# Redesigning a minibinder against a Rhodobacterales Omp19 domain protein

The starting design is a helical minibinder of 66 residues with no reliably predicted way of sitting on its target, an alkaline proteinase inhibitor/outer membrane lipoprotein Omp19 domain-containing protein from Rhodobacterales.

The target sequence, which may be just one domain of the protein: MTKSLRALAFLCAGIAVSTPAFAQSESDFIEAFSGEWYVFDAAMRDGSQTCKLNLNADATDSAPTASTAGCAMPLDTVSTWSIDEGRIILAAEGGEIAVLGGNQFRVTGDFSQSGDSLVVERAQGDGNSVKIAAALRKHRCFYLGFTQDCADQSDLGLPEIDADAGFAEVTTLATLNARAQPRRDAPILGSIAAGTNVRVNQCLSTSDGPWCRARFGDGTVWLAMTALRQEEWPIVTYTPADAAD

The starting binder: KSISLSEILYILYVIYKAENSGIPEKKTYFGLEKFLDDKGFTSDEADEIVKILVKNKEKFFPIFEQ

Every structure and every effect on binding described here is computed by a prediction model, not measured. Each candidate makes one or two substitutions in the working design, the best-ranked sequence so far, and is compared with it. Residues numbered up to 66 belong to the binder, and those above 100 to the target.

## Candidate 1: Lys26→Glu/Phe30→Met

Both positions lie in the binder's second helix, and neither has known target contacts. One substitution reverses a positive charge, and the other replaces an aromatic ring with a flexible hydrophobic chain. The candidate ranks lower and is dropped. Its placement is also uncertain, so there are no contacts to explain why.

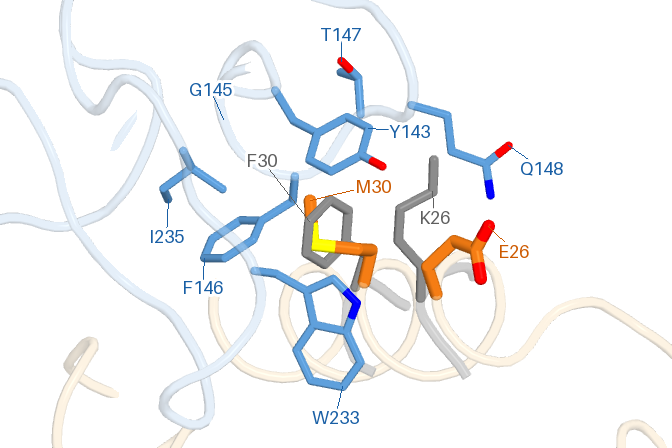
Lys26→Glu/Phe30→Met near target Tyr143, Phe146, Gln148 and Trp233, with old side chains in gray, new ones in orange and target residues in blue. The close-ups each come from a single predicted structure, whose polar contacts are dashed; the text follows the consensus of the predictions, so the two can differ.

## Candidate 2: Phe41→Glu/Asp47→Val

Phe41, in the loop after the second helix, becomes acidic, while Asp47 in the third helix becomes hydrophobic. Neither has an established partner on the target. The pair is predicted to be deleterious. No dependable binding mode emerges, and the two effects cannot be separated.

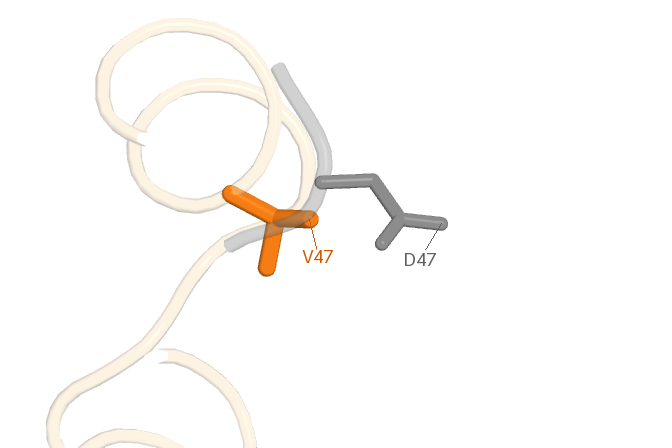
Asp47→Val, with the old binder overlaid on the new pose and no target residue near enough to draw.

## Candidate 3: Phe30→Lys/Asp37→Gln

Here the second helix, still without defined contacts, trades a ring for a positive charge and an acid for a neutral amide. This candidate is predicted to bind more weakly than the start. The model again cannot place it reliably, leaving the cause unclear.

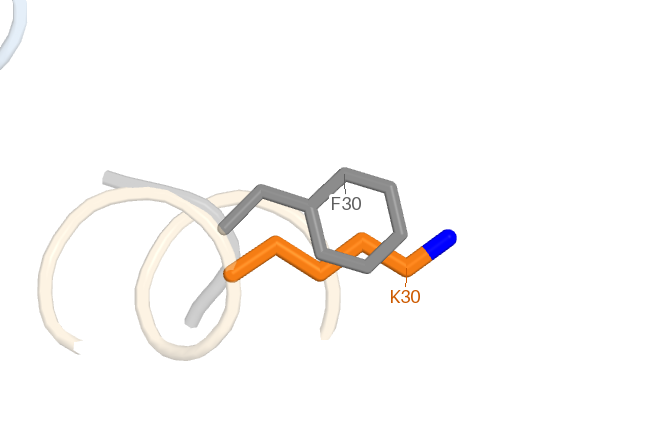
Phe30→Lys, with the old binder superimposed on the new pose and no target residue within drawing range.

## Candidate 4: Phe30→Val

Valine keeps position 30 hydrophobic but is much smaller than Phe30, whose partners are unknown. The substitution ranks lower, and the complex remains unresolved. Valine branches right beside the backbone and tends to suit helices poorly, which may contribute.

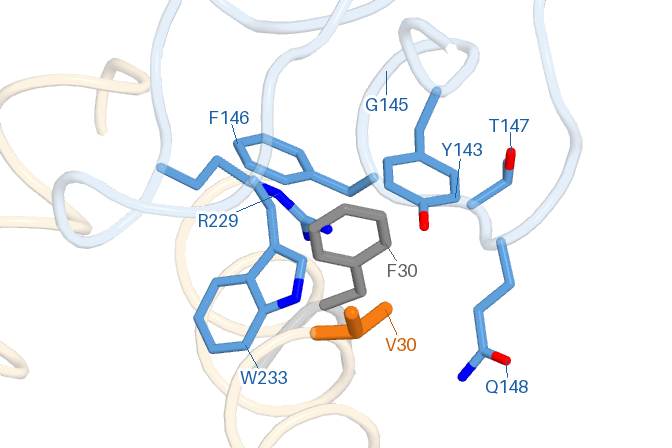
Phe30→Val with target residues including Tyr143, Phe146, Arg229 and Trp233.

## Candidate 5: Phe30→Tyr

Tyrosine keeps the ring of the same residue and adds a hydroxyl. The change is predicted to be deleterious. With no trustworthy placement for either version, contacts cannot account for the difference.

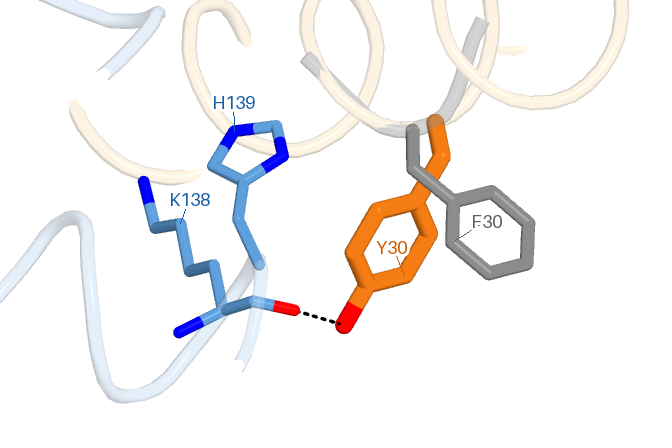
Phe30→Tyr near target Lys138 and His139, with the old binder overlaid on the new pose.

## Candidate 6: Lys26→Asn/Glu33→Arg

Lys26 becomes a short neutral amide, and Glu33, two turns along the helix, switches from negative to positive. Neither has assignable contacts in the start. The candidate ranks lower, with no settled orientation to suggest a reason. The start remains the working design.

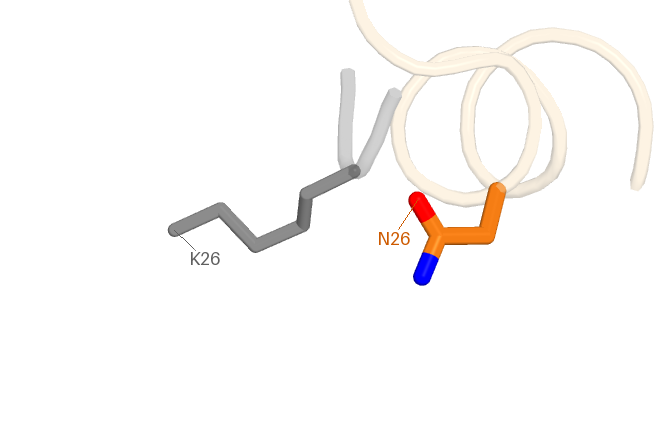
Lys26→Asn, with the old binder superimposed on the new pose and no target residue close enough to show.

## Candidate 7: Lys26→Arg/Phe30→Leu

These substitutions keep the general character of two residues with no defined partners: position 26 stays positive and position 30 hydrophobic. The candidate is predicted to bind far more tightly and becomes the working design.

The binder now has a well-defined place on the target. Arg26 lies against Tyr143, Gln148 and Trp233 and hydrogen bonds to Gln148, while Leu30 nestles among Tyr143, Phe146 and Trp233. Arginine's flat guanidinium group can both rest on rings and donate hydrogen bonds, which plausibly suits this aromatic patch. Leucine may fit where phenylalanine and tyrosine are too bulky and valine too short. Methionine is similar in size but was only tried alongside Glu26. Neither new residue is tested alone, so the credit belongs to the pair.

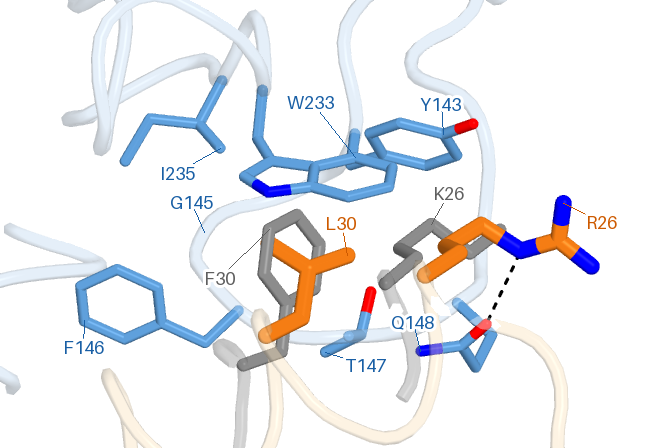
Lys26→Arg/Phe30→Leu with target residues including Tyr143, Phe146, Gln148 and Trp233.

## Candidate 8: Leu30→Lys/Asp47→Lys

Leu30 sits in the aromatic patch, and Asp47 forms a salt bridge with target Arg229 and hydrogen bonds with Gln230. With lysine at both positions, the candidate ranks far lower and loses its defined placement. A charge in a hydrophobic site and repulsion from Arg229 are both plausible causes.

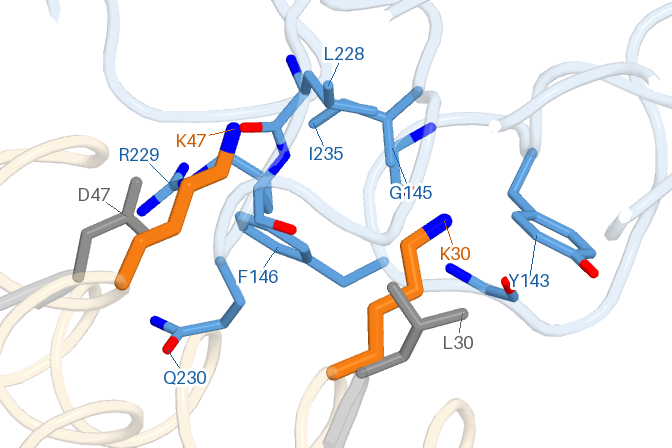
Leu30→Lys/Asp47→Lys overlaid on the earlier design's pose, near target Tyr143, Phe146, Arg229 and Gln230.

## Candidate 9: Lys27→Ser/Lys34→Arg

On the second helix, Lys27 only grazes target Gln148, while Lys34 rests against Phe146. Changing them to serine and arginine is predicted to be strongly deleterious, and the binder no longer docks convincingly. Serine may weaken the helix, or arginine may fit poorly against Phe146, but the contacts do not explain so large a loss.

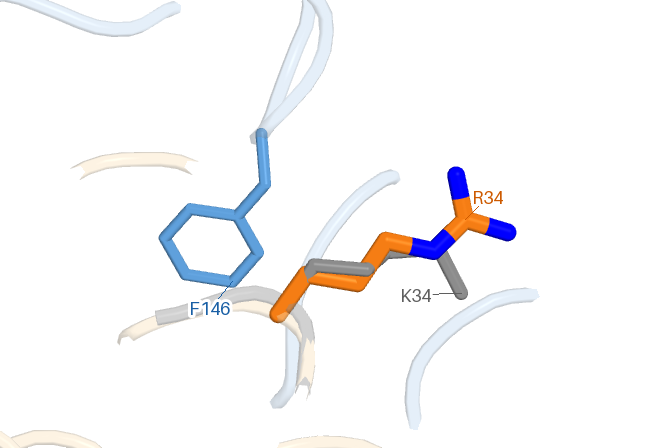
Lys34→Arg beside target Phe146.

## Candidate 10: Lys27→Gln

This time Lys27 changes alone, losing its charge at the fringe of the interface by Gln148. The substitution is predicted to be neutral and is not kept. Glutamine makes the same glancing contact, consistent with the lack of effect.

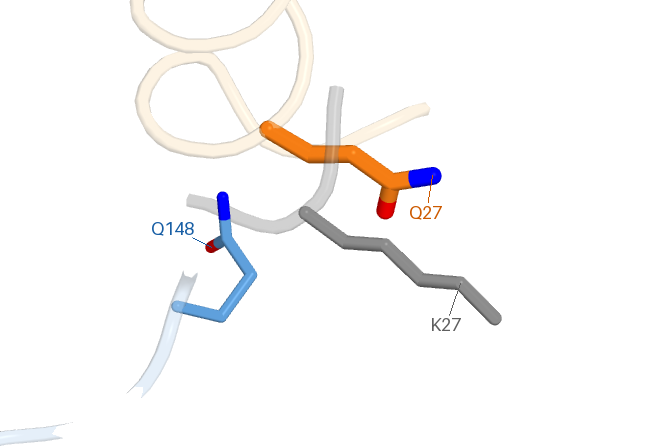
Lys27→Gln beside target Gln148.

## Candidate 11: Tyr29→Phe/Ser43→Tyr

Tyr29, in the second helix, leans on target Trp233. Ser43, in the third, hydrogen bonds to Asn177 and, through its backbone, to Arg229. The first loses a hydroxyl and the second gains a ring. The candidate ranks higher and becomes the working design.

Phe29 still meets Trp233. Tyr43 gives up the hydrogen bond to Asn177 but keeps the backbone bond and spreads across Asn177, Ala227 and Arg229. Elsewhere, binder Lys51 comes against Gln230, and Asp47 loses its salt bridge with Arg229. The broader contact at position 43 may outweigh the lost polar interactions, though the gain cannot be assigned to either substitution alone.

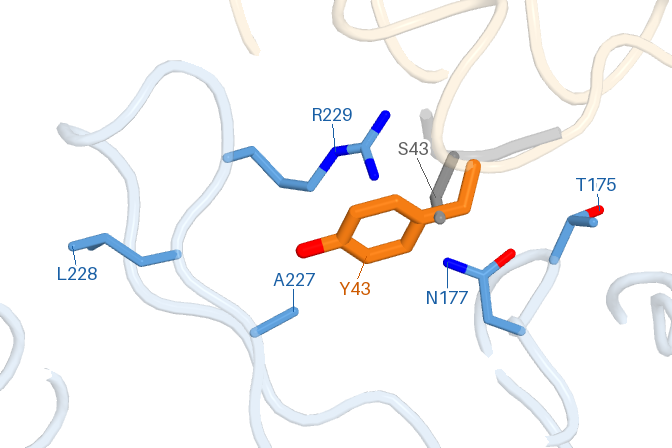
Ser43→Tyr with target Thr175, Asn177, Ala227, Leu228 and Arg229.

## Candidate 12: Lys27→Arg

Lys27 still just brushes Gln148, and arginine keeps its charge on a larger group. The candidate is predicted to bind more weakly and is set aside. Arg27 actually makes fuller contact with Gln148, so more contact does not guarantee a better prediction. The source of the penalty is not apparent.

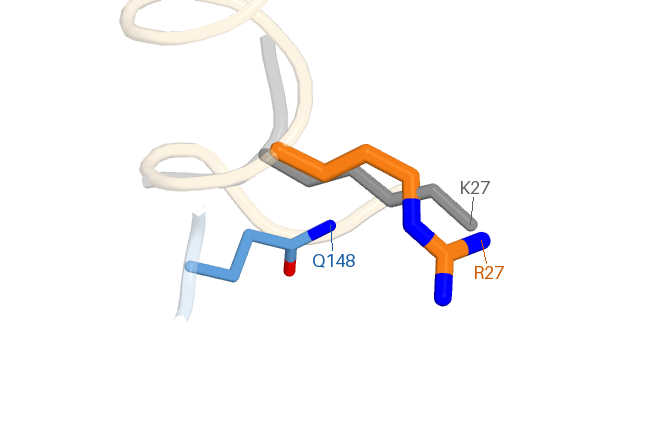
Lys27→Arg beside target Gln148.

## Candidate 13: Glu25→Tyr/Glu33→Ala

Two acids of the second helix are replaced. Glu25 lies against Trp233, while Glu33 contacts Phe146, forms a salt bridge with Arg229 and hydrogen bonds to Gln230. The result ranks far lower, and its position on the target becomes uncertain.

Alanine cannot supply the polar interactions of Glu33, a likely cost that also fits the lower rank of the earlier candidate carrying Arg33. A bulky Tyr25 next to Trp233 could contribute too.

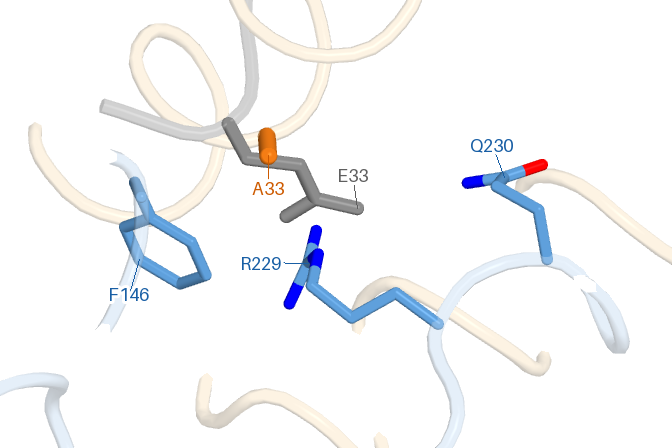
Glu33→Ala with target Phe146, Arg229 and Gln230.

## Candidate 14: Asp37→Arg/Tyr43→Ile

Asp37 touches Phe146 and hydrogen bonds to both the side chain and backbone of target Thr175. Tyr43 covers Asn177, Ala227 and Arg229. Replacing the two is predicted to weaken binding greatly, and no clear binding mode survives.

Arginine is long and donates hydrogen bonds, so it probably cannot stand in for a short acceptor at Thr175. Isoleucine also lacks tyrosine's broad, flat face. Either change, or both, may be responsible.

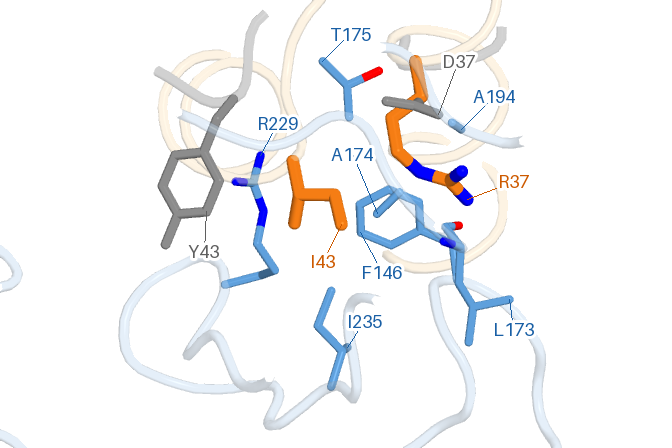
Asp37→Arg/Tyr43→Ile overlaid on the earlier design's pose, near target Phe146, Ala174, Thr175 and Arg229.

## Candidate 15: Lys27→Gln

Glutamine again replaces the lysine that skims Gln148, now in a design carrying Phe29 and Tyr43. Here the substitution is predicted to be beneficial, and it is kept.

Gln27 itself still hardly reaches Gln148, and the differences lie elsewhere. Binder Asp44 now hydrogen bonds to Asn177 through its backbone instead of its side chain, while Gln230 loses its hydrogen bond with Glu33 and its contact with Lys51. These shifts suggest a small resettling of the binder but do not clearly explain the gain. A substitution that looks neutral in one background can rank differently in another.

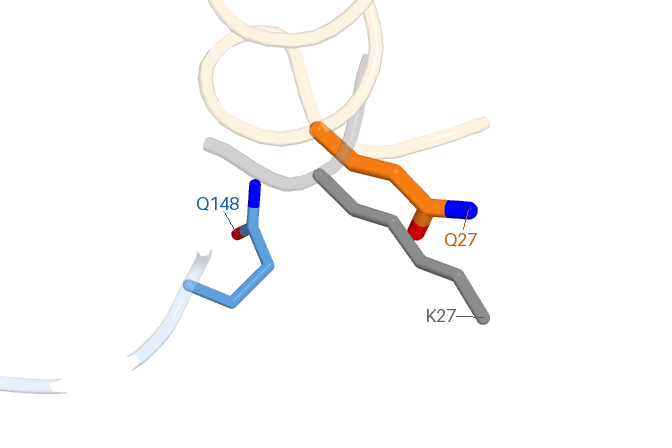
Lys27→Gln shown with target Gln148.

## Candidate 16: Phe41→Val/Asp44→Glu

Loop residue Phe41 makes only marginal contact with Thr175. Asp44, in the third helix, sits against Asn177 and forms salt bridges with Arg179 and Arg229. Shrinking the first and lengthening the second is predicted to be highly deleterious, and the candidate, which cannot be placed with confidence, is dropped.

Glutamate keeps the charge, but its extra carbon may misalign the carboxylate with the arginines. Alternatively, Phe41 may support the loop's shape in a way valine cannot.

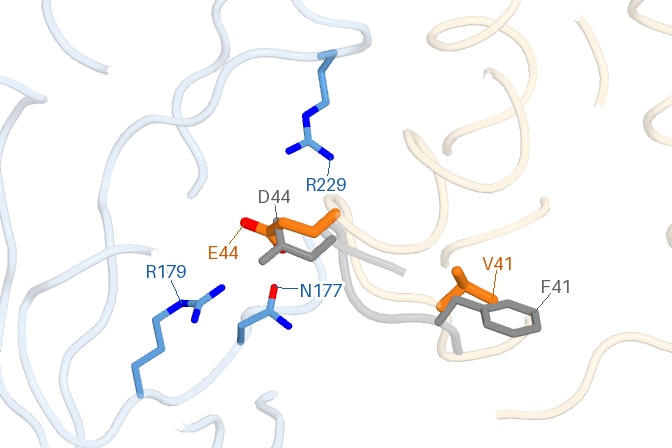
Phe41→Val/Asp44→Glu overlaid on the earlier design's pose, with target Asn177, Arg179 and Arg229.

## The resulting design: Lys26→Arg/Lys27→Gln/Tyr29→Phe/Phe30→Leu/Ser43→Tyr

Candidate 15 is the best overall. It ranks far higher than the start and has a confidently predicted interface.

Its sequence: KSISLSEILYILYVIYKAENSGIPERQTFLGLEKFLDDKGFTYDEADEIVKILVKNKEKFFPIFEQ

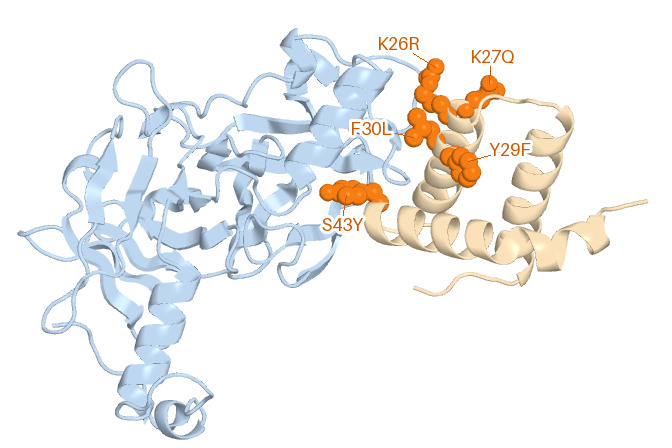
The whole final complex, with the target in pale blue, the binder in pale orange and side chains that differ from the start as orange spheres.

## What this target wants from a binder

At the target's aromatic patch of Tyr143, Phe146 and Trp233, the predictions favor arginine at binder position 26 together with a medium-sized hydrophobic residue, leucine, at 30. In the final model, Arg26 lies against Trp233 and hydrogen bonds to Tyr143 and Gln148, while Leu30 contacts Phe146 and Arg229. Glu25 and Phe29 also meet Trp233, and Lys34 rests on Phe146.

Around target Thr175, Asn177, Arg179, Arg229 and Gln230, they favor acidic side chains. Glu33 pairs with Arg229 and Asp44 with both arginines, while Asp37 hydrogen bonds to Thr175 and Asp47 to Gln230. Tyrosine at 43, introduced with Phe29, adds a broad contact with Ala174, Leu176, Ala227, Arg229 and Thr237. Binder Thr42 hydrogen bonds to Asn177, Val50 touches Gln230, and Lys51 forms a salt bridge with Glu231. At peripheral position 27, glutamine ranks level with or above lysine, and arginine below it.

The predictions argue against lysine, valine or tyrosine at 30, and against removing or reversing the negative charges at 33, 37 and 47. Even Asp44→Glu and Lys34→Arg, which preserve charge, call for caution. Most of these warnings come from paired substitutions, so they mark likely sensitive positions without establishing the cost of each change.